# Shaping a minibinder against a TonB C-terminal domain protein

The target was a TonB C-terminal domain-containing protein from Chitinophagaceae, possibly a single domain of the full protein. Its binding site combined an exposed strand near the C-terminus with a neighbouring helical surface.

The target sequence: MRKLLFGLFLSAASLTAPAQTVGVALNANTRDTVGVFTKVDVEADYPGGLPAWKQFLYSNLNPDPIASALPKKTKYFEQTARVQFIVCSDGTVCNVKVLNDVLPAVRREAERVIRQSGTWVPAEQNGRKVKAYRTQPITFVITD

The starting design, a 63-residue minibinder: SPRYRRVILKIIRRLRDDDDDDDDVRYYEIEYFKKNGRDFVLYFQYYRNDDDDYMSIKIIFTR

Folding the sequences together gives this model.
């Protein structure tokens, strides 16, 4: 009689503790991409708008790593990187990712320049600053 | 520079070849830069329709 009671008691204790820990971990996942908008009343924007964005790209885009990755005989090269990123409610840029298949050098440069862009003006929905997706297509052309 | 003009003309010809979606193109700008002895052409094409605004960026580098 005593041997059966001890075996059952130990098994029940083991099962209870692991299940509770897993439940807590599931709550942590609700913070990941919850509340990220794809359509908003006011889009996130680069500070100073298009003129400032163009000046930033002029100063910071570097095609040399892409050009160096191409065969010397290449007379024309063109790839578009579709860069998706989140502008957070504080204006920080995160989750930078090229969505399409491109040369590794193209992916690296496209992601680098978006990460280097600094703080953006956040999107607004119903008068509140919100997280929102942006997608920026960047086409790199290398020609003779 | 003759090279600059040739690059600009190549861009313009390619834009005309894609005119099937041209009614949604709002405007474009072409800016020429020289940096570290190299020529760059920066091309901005802006789309707007009822559902979406977005801009595509093209950077052209001559070797």
């Amino acid at each position: 009689m005593r041997k059966l009671l001890f075996g059952l008691f130990l098994s029940a204790a083991s099962l209870t503790a692991p299940a509770q820990t897993v439940g807590v971990a599931l709550n942590a996942n609700t913070r990941d991409t919850v509340g990220v908008f794809t359509k908003v009343d006011v889009e996130a924007d680069y500070p100073g708008g298009l003129p400032a964005w163009k000046q930033f790209l002029y100063s910071n885009l570097n095609p040399d790593p892409i050009a160096s990755a191409l065969p010397k005989k290449t007379k024309y090269f063109e790839q578009t990187a579709r860069v998706q990123f989140i502008v957070c409610s504080d204006g920080t840029v995160c989750n930078v990712k090229v969505l399409n298949d491109v040369l590794p050098a193209v992916r690296r440069e496209a992601e680098r320049v978006i990460r280097q862009s600094g703080t953006w003006v956040p999107a607004e929905q119903n008068g509140r600053k919100v997280k929102a997706y942006r997608t920026q297509p960047i086409t790199f052309v290398i020609t003779d | 520079s003759p090279r600059y003009r040739r690059v600009i003309l190549k861009i313009i010809r390619r834009l005309r070849d894609d005119d099937d979606d041209d009614d949604d193109v709002r405007y474009y700008e072409i800016e020429y830069f020289k940096k570290n002895g190299r020529d760059f052409v920066l091309y901005f094409q802006y789309y707007r329709n009822d559902d979406d605004d977005y801009m595509s960026i093209k950077i052209i580098f001559t070797r």

All structures and outcomes here reflect a computational assessment of the interface, unconfirmed by experiment.

At the outset, the binder's third strand and final residue ran alongside target residues 136 to 143, held by backbone hydrogen bonds. The binder's Met55, Ile57, Ile59 and Phe61 reached toward the target's helical surface, while its Arg14 met target Tyr76 and Glu78. Each round made replacements in the baseline, the best binder design up to that point.

## 1. Positions 35 and 58

We begin with lysine 35 to arginine and lysine 58 to glutamate. Predicted binding was essentially unchanged, and the baseline stayed.

Arg35 hydrogen-bonded to the target backbone at Tyr58 and Leu61 instead of Ser59. Glu58 turned a salt bridge with target Glu78 into a meeting of like charges. The binder also shifted, bringing its Lys10 into a hydrogen bond with target Tyr76, so gains and losses may have cancelled.

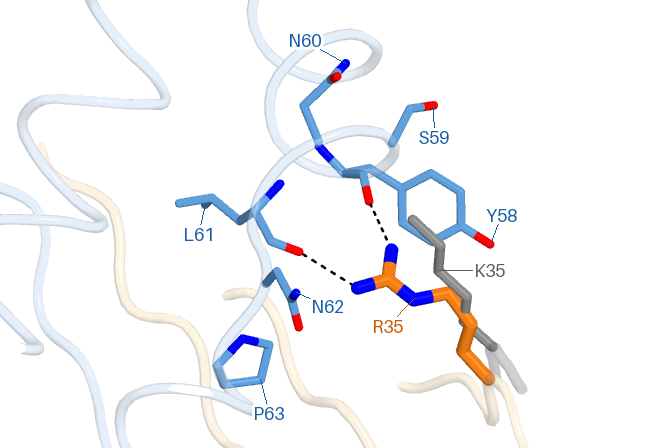
Lysine 35 to arginine, with the old side chain gray, the new one orange and target residues Tyr58 through Pro63 blue. Dashes in these pictures mark polar contacts in a single prediction; some don't hold up in repeat predictions, and the text doesn't count them.

## 2. Positions 57, 58 and 60

Next came isoleucine 57 to arginine, lysine 58 to arginine and isoleucine 60 to threonine. This variant underperformed in silico and was dropped.

It could not be placed reliably on the target. Previously, Ile57 had rested against target Leu57 and Gln136, and Ile60 against Val141. Burying a charge at position 57 was a plausible cost, though it was not tested alone.

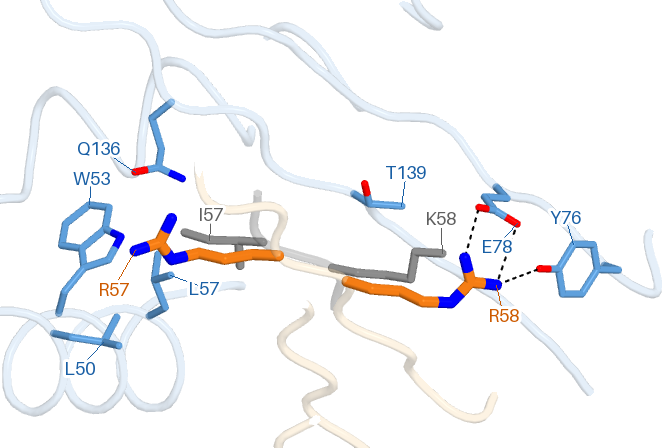
Isoleucine 57 to arginine and lysine 58 to arginine, with target Leu57, Glu78, Gln136 and Thr139.

## 3. Positions 29, 51 and 60

Glutamate 29 to glutamine, aspartate 51 to serine and isoleucine 60 to alanine came out level in the prediction and were not kept.

The salt bridge from position 29 to target Lys54 became a hydrogen bond, and Ala60 still reached target Val141. A shifted pose added contacts that perhaps compensated, including a salt bridge from binder Asp53 to target Arg82.

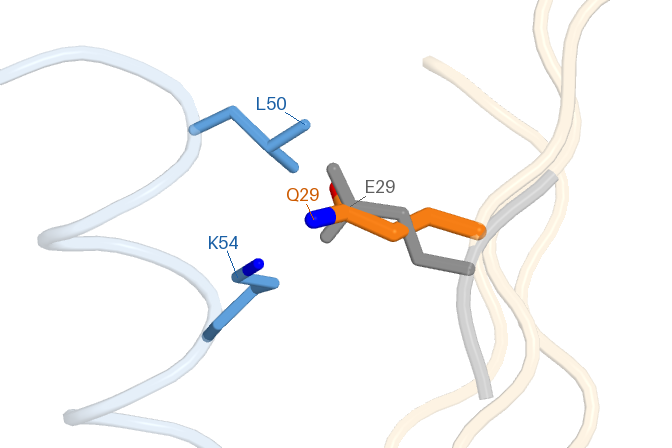
Glutamate 29 to glutamine, with target Leu50 and Lys54.

## 4. Positions 14 and 63

With arginine 14 to asparagine and arginine 63 to phenylalanine, predicted binding was about the same, leaving the baseline in place.

Asn14 let go of target Tyr76 and Glu78. Phe63 gave up a hydrogen bond to target Thr74 but spread its ring across a patch including Leu70, Lys75 and Ile142. That packing may have offset the polar losses.

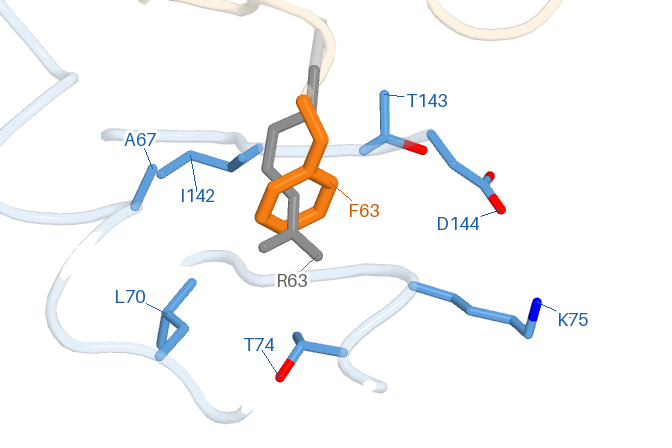
Arginine 63 to phenylalanine, with target Leu70, Thr74, Lys75 and Ile142.

## 5. Positions 31, 58 and 59

This round combined glutamate 31 to arginine, lysine 58 to tyrosine and isoleucine 59 to leucine. The result was a better predicted binder and became the baseline.

Salt bridges to target Lys54 and Glu78 gave way to packing: Arg31 lay against the target's Tyr58, and the binder's own Tyr58 against target Thr139. Leu59 kept its backbone bonds and its contact with target Phe140, while exchanging Leu61 for Pro63. The binder's helix also settled onto the target strand through Val7 and Ile11. A better nonpolar fit seemed likely, but no single replacement could claim the credit.

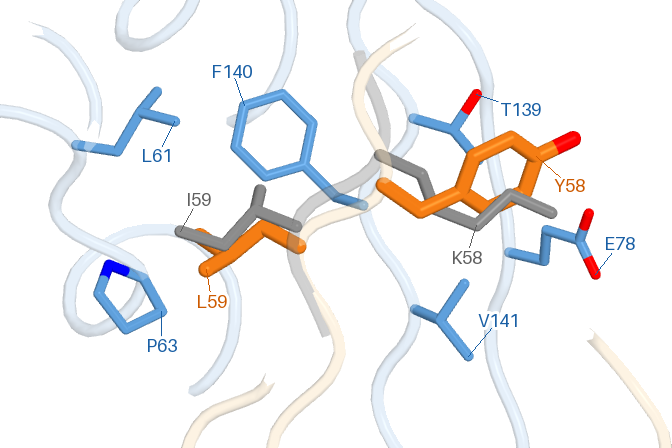
Isoleucine 59 to leucine and lysine 58 to tyrosine, with target Pro63, Glu78, Thr139 and Phe140.

## 6. Positions 33, 57, 60 and 63

Then came phenylalanine 33 to tryptophan, isoleucine 57 to tryptophan, isoleucine 60 to valine and arginine 63 to glutamine. Predicted binding was sharply reduced, and all were discarded.

No dependable pose emerged. Ile57 had fitted between the target's helix and strand, where tryptophan may have been too bulky. Both this round and round 2 altered that residue and lost a clear pose, which was suggestive without isolating it.

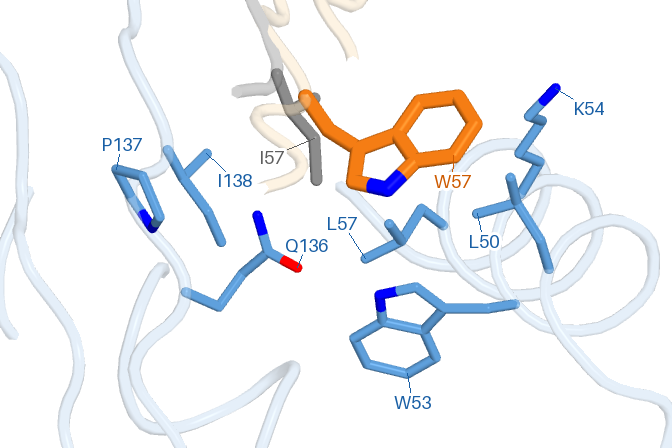
Isoleucine 57 to tryptophan, overlaid on the earlier pose, with target Trp53, Leu57, Gln136 and Ile138.

## 7. Positions 44, 59 and 63

Phenylalanine 44 to serine, leucine 59 to tryptophan and arginine 63 to methionine were together predicted to diminish binding, so the baseline held.

Ser44 offered target Lys54 a hydrogen bond in place of an aromatic face. Trp59 left target Pro63 and Phe140 for Tyr58 and Leu61, and Met63 lost the arginine's hydrogen bonds to the target backbone at Ala67, Leu70 and Pro71. Strand pairing survived, suggesting that the cost lay in the side chains.

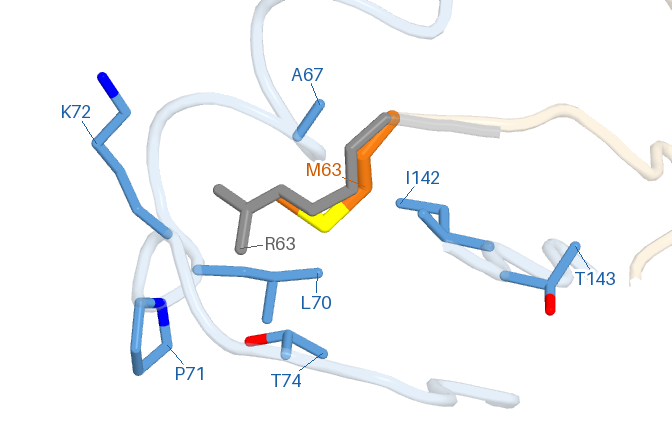
Arginine 63 to methionine, with target Ala67, Leu70, Pro71 and Ile142.

## 8. Positions 31, 49 and 61

The next variant carried arginine 31 to proline, asparagine 49 to aspartate and phenylalanine 61 to leucine. It came out behind in the prediction and was set aside.

Pro31 lost contact with target Tyr58, and position 49 remained off the interface. Binder Leu61 held target Pro63 and Ile142 but no longer leaned on Val141. Proline lacks the backbone hydrogen used in sheet pairing, making it a reasonable suspect within a strand.

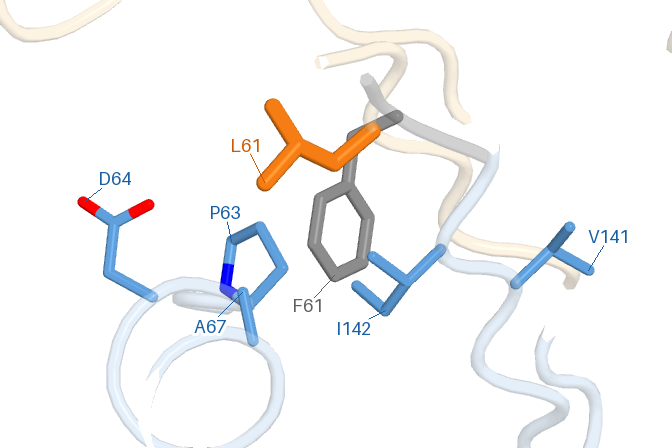
Phenylalanine 61 to leucine, with target Pro63, Val141 and Ile142.

## 9. Positions 25, 52, 61 and 62

Here phenylalanine 61 to leucine was joined by valine 25 to proline, aspartate 52 to glycine and threonine 62 to valine. The combination outperformed the baseline in silico and replaced it.

Gly52 removed a negative charge near target Glu43, and Val62, well suited to a strand, settled against target Thr143. Binder Arg63 moved to a hydrogen bond with target Thr74 and a salt bridge with Asp144. Any of these could have helped, while Pro25 made no lasting contact. Binder Leu61 behaved as in round 8, suggesting that its companions decided the two outcomes.

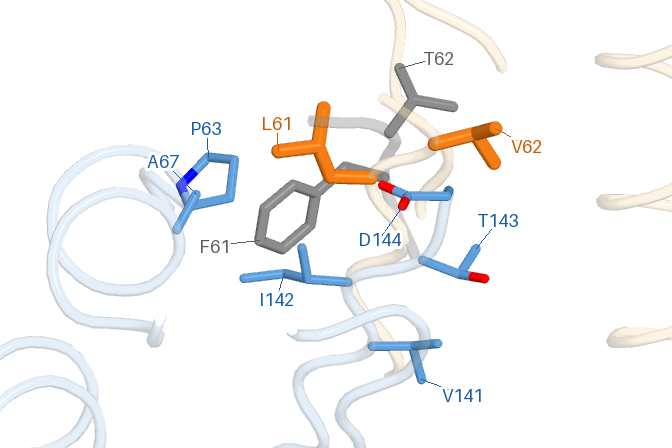
Phenylalanine 61 to leucine and threonine 62 to valine, with target Pro63, Ile142 and Thr143.

## 10. Positions 51 and 63

Aspartate 51 to tryptophan with arginine 63 to histidine gave a much poorer predicted binder, which was rejected.

Trp51 lost a salt bridge to target Lys39. The shorter, mostly neutral His63 lost both the salt bridge to target Asp144 and the hydrogen bond to Thr74. These combined losses may have contributed, though they did not clearly explain so large a fall.

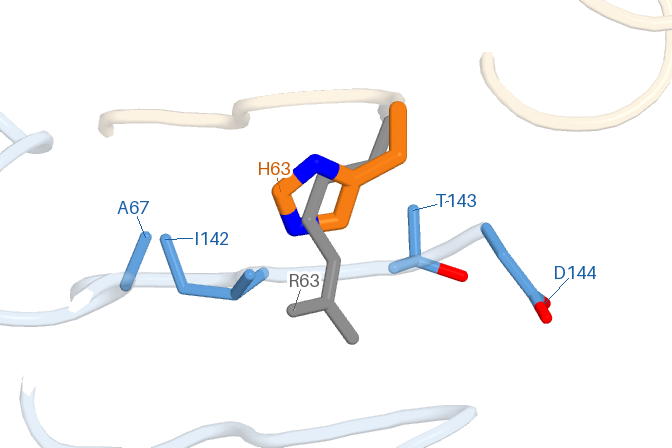
Arginine 63 to histidine, with the old binder overlaid on the new pose beside target Ile142, Thr143 and Asp144.

## 11. Positions 14 and 63

With arginine 14 to asparagine and arginine 63 to tyrosine, predicted binding was reduced, and the baseline stayed.

Asn14 again released target Tyr76 and Glu78. Tyr63 lay against target Ala67, Ile142 and Asp144 without the arginine's side-chain bonds. A similar pair had been neutral in round 4, but position 63 now had a salt bridge to lose, which might account for the difference.

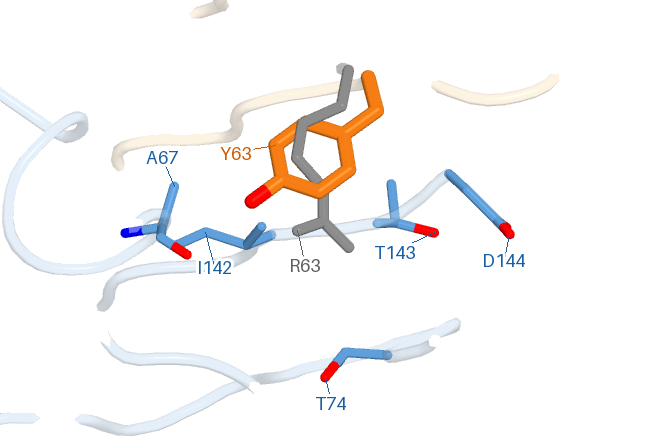
Arginine 63 to tyrosine, with target Ala67, Thr74, Ile142 and Asp144.

## 12. Positions 50, 55 and 63

We turn to aspartate 50 to methionine, methionine 55 to alanine and arginine 63 to lysine. These underperformed in silico and were not adopted.

Lys63 preserved the arginine's interactions, and position 50 lost only a glancing contact with target Lys39. Ala55, however, was too short to reach target Leu50 and Lys54, so lost packing there seemed the likeliest cause.

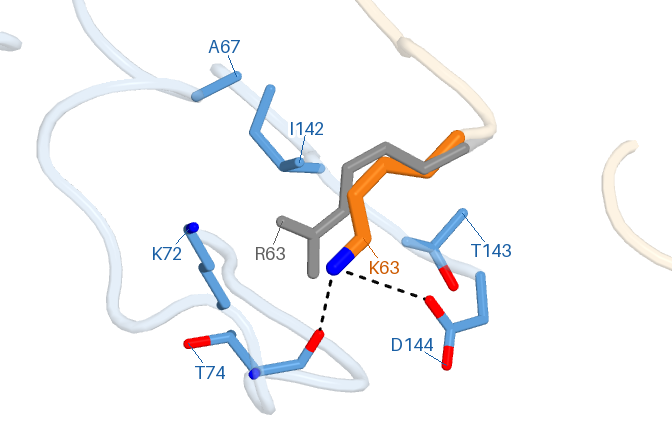
Arginine 63 to lysine, with target Thr74, Ile142, Thr143 and Asp144.

## 13. Positions 14, 33, 40 and 60

The replacements here were arginine 14 to tyrosine, phenylalanine 33 to tyrosine, phenylalanine 40 to valine and isoleucine 60 to leucine. They came out behind in the prediction and went no further.

Tyr33 and Leu60 kept their partners, and Val40 reached target Pro63. Tyr14 lost target Tyr76 and Glu78, while bonds to target Ser59 and Lys39 disappeared elsewhere. New hydrogen bonds to target Gln55 and Asp64 apparently did not make up the difference.

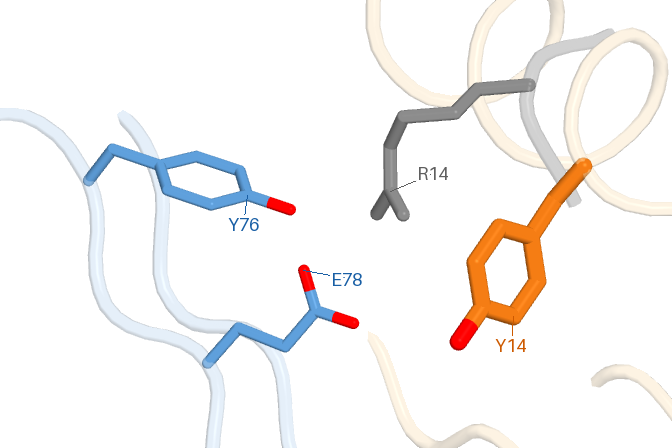
Arginine 14 to tyrosine, with target Tyr76 and Glu78.

## 14. Positions 14 and 58

Arginine 14 to phenylalanine and tyrosine 58 to alanine left predicted binding roughly unchanged, and the baseline was retained.

Phe14 lost the bonds to target Tyr76 and Glu78, while Ala58 still touched target Thr139. Binder Ser56 and Ile57 gained packing and a backbone bond, respectively, with target Pro137. Neither replaced side chain therefore appeared indispensable.

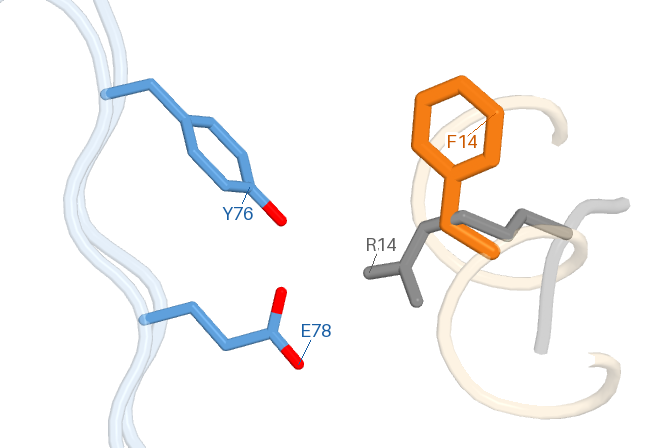
Arginine 14 to phenylalanine, with target Tyr76 and Glu78.

## 15. Positions 18 and 55

Aspartate 18 to glutamate and methionine 55 to leucine were predicted to boost binding, and both entered the baseline.

Glu18 had no lasting target contact. Leu55 kept target Leu50 and the backbone bond to Gln136 but lost Lys54, and binder Asp51 lost its salt bridge. The contacts did not explain the gain, although glutamate generally suits a helix better than aspartate, and leucine is less flexible than methionine.

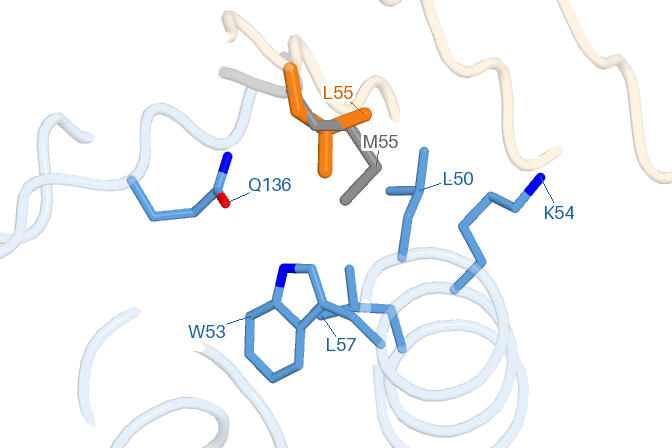
Methionine 55 to leucine, with target Leu50, Lys54 and Gln136.

## 16. Positions 6, 16 and 35

Arginine 6 to lysine, arginine 16 to lysine and lysine 35 to histidine produced a poorer predicted binder, which was dropped.

Positions 6 and 16 stayed clear of the target. Lys35 had donated hydrogen bonds to the target backbone at Ser59 and Leu61, whereas His35 simply rested on Asn62. Histidine probably lacked the reach and charge those backbone oxygens favored.

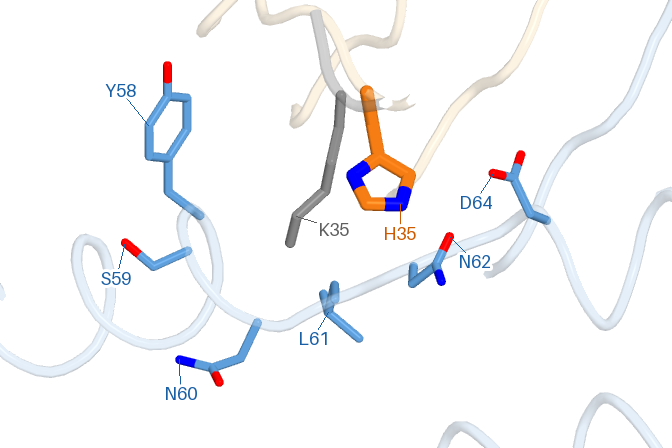
Lysine 35 to histidine, with target Ser59, Leu61 and Asn62.

## 17. Positions 32 and 35

Tyrosine 32 to isoleucine accompanied lysine 35 to histidine in this round. Predicted binding was reduced, and the baseline stood.

Position 32 made no regular target contact before or after. In a shifted pose, His35 hydrogen-bonded to target Asn62 but again lacked the lysine's bonds to the backbone. Two declines with different companions strengthened the suspicion against histidine here.

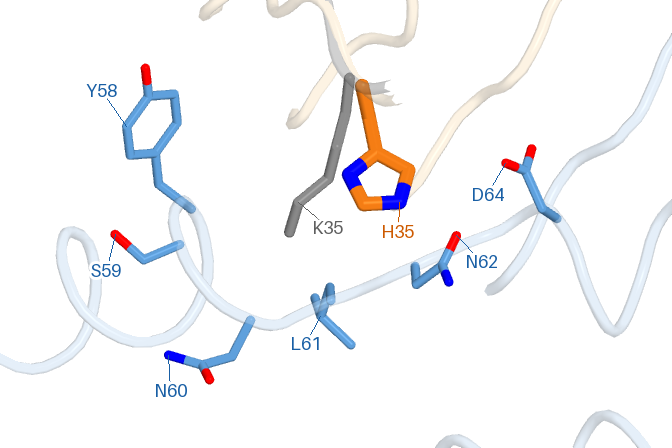
Lysine 35 to histidine, with target Tyr58 through Asn62 and Asp64.

## What the predictions favored

The best design came from round 15 and carried the replacements of rounds 5, 9 and 15. It came out far ahead of the start in the prediction, with a confidently modelled interface.

Its sequence: SPRYRRVILKIIRRLRDEDDDDDDPRYYEIRYFKKNGRDFVLYFQYYRNDDGDYLSIYLILVR

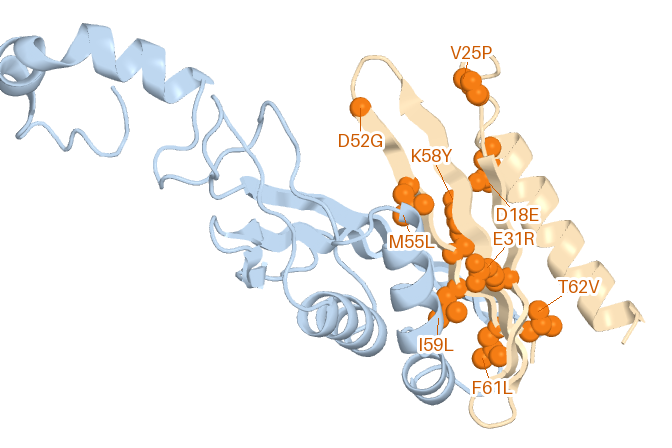
The final complex, with the target pale blue, the binder pale orange and side chains that differ from the start as orange spheres.

The predictions favored a binder strand paired with target Thr139, Val141 and Thr143 and lined with medium-sized nonpolar side chains. Binder Leu55 met target Leu50, Ile57 met target Leu57 and Ile138, Leu59 met target Pro63 and Phe140, and Leu61 met target Pro63 and Ile142. Binder Ile60 and Val62 covered the target strand's other face. On the neighbouring binder strands, Phe33, Phe40, Leu42, Phe44 and Tyr46 extended the packing over the target's helical surface.

Around this core, long positive side chains were favored: binder Lys35 for the target backbone at Ser59 and Leu61, and Arg63 for target Thr74 and Asp144, although phenylalanine at 63 had been tolerated early on. Binder positions 14, 29, 58 and 60 each accepted a replacement in at least one combination.

As for what to avoid, the predictions argued against charge or great bulk at binder position 57, tryptophan at 59, alanine at 55, proline at 31 and histidine at 35 or 63. Each warning remained an inference, because every replacement had been tested alongside others.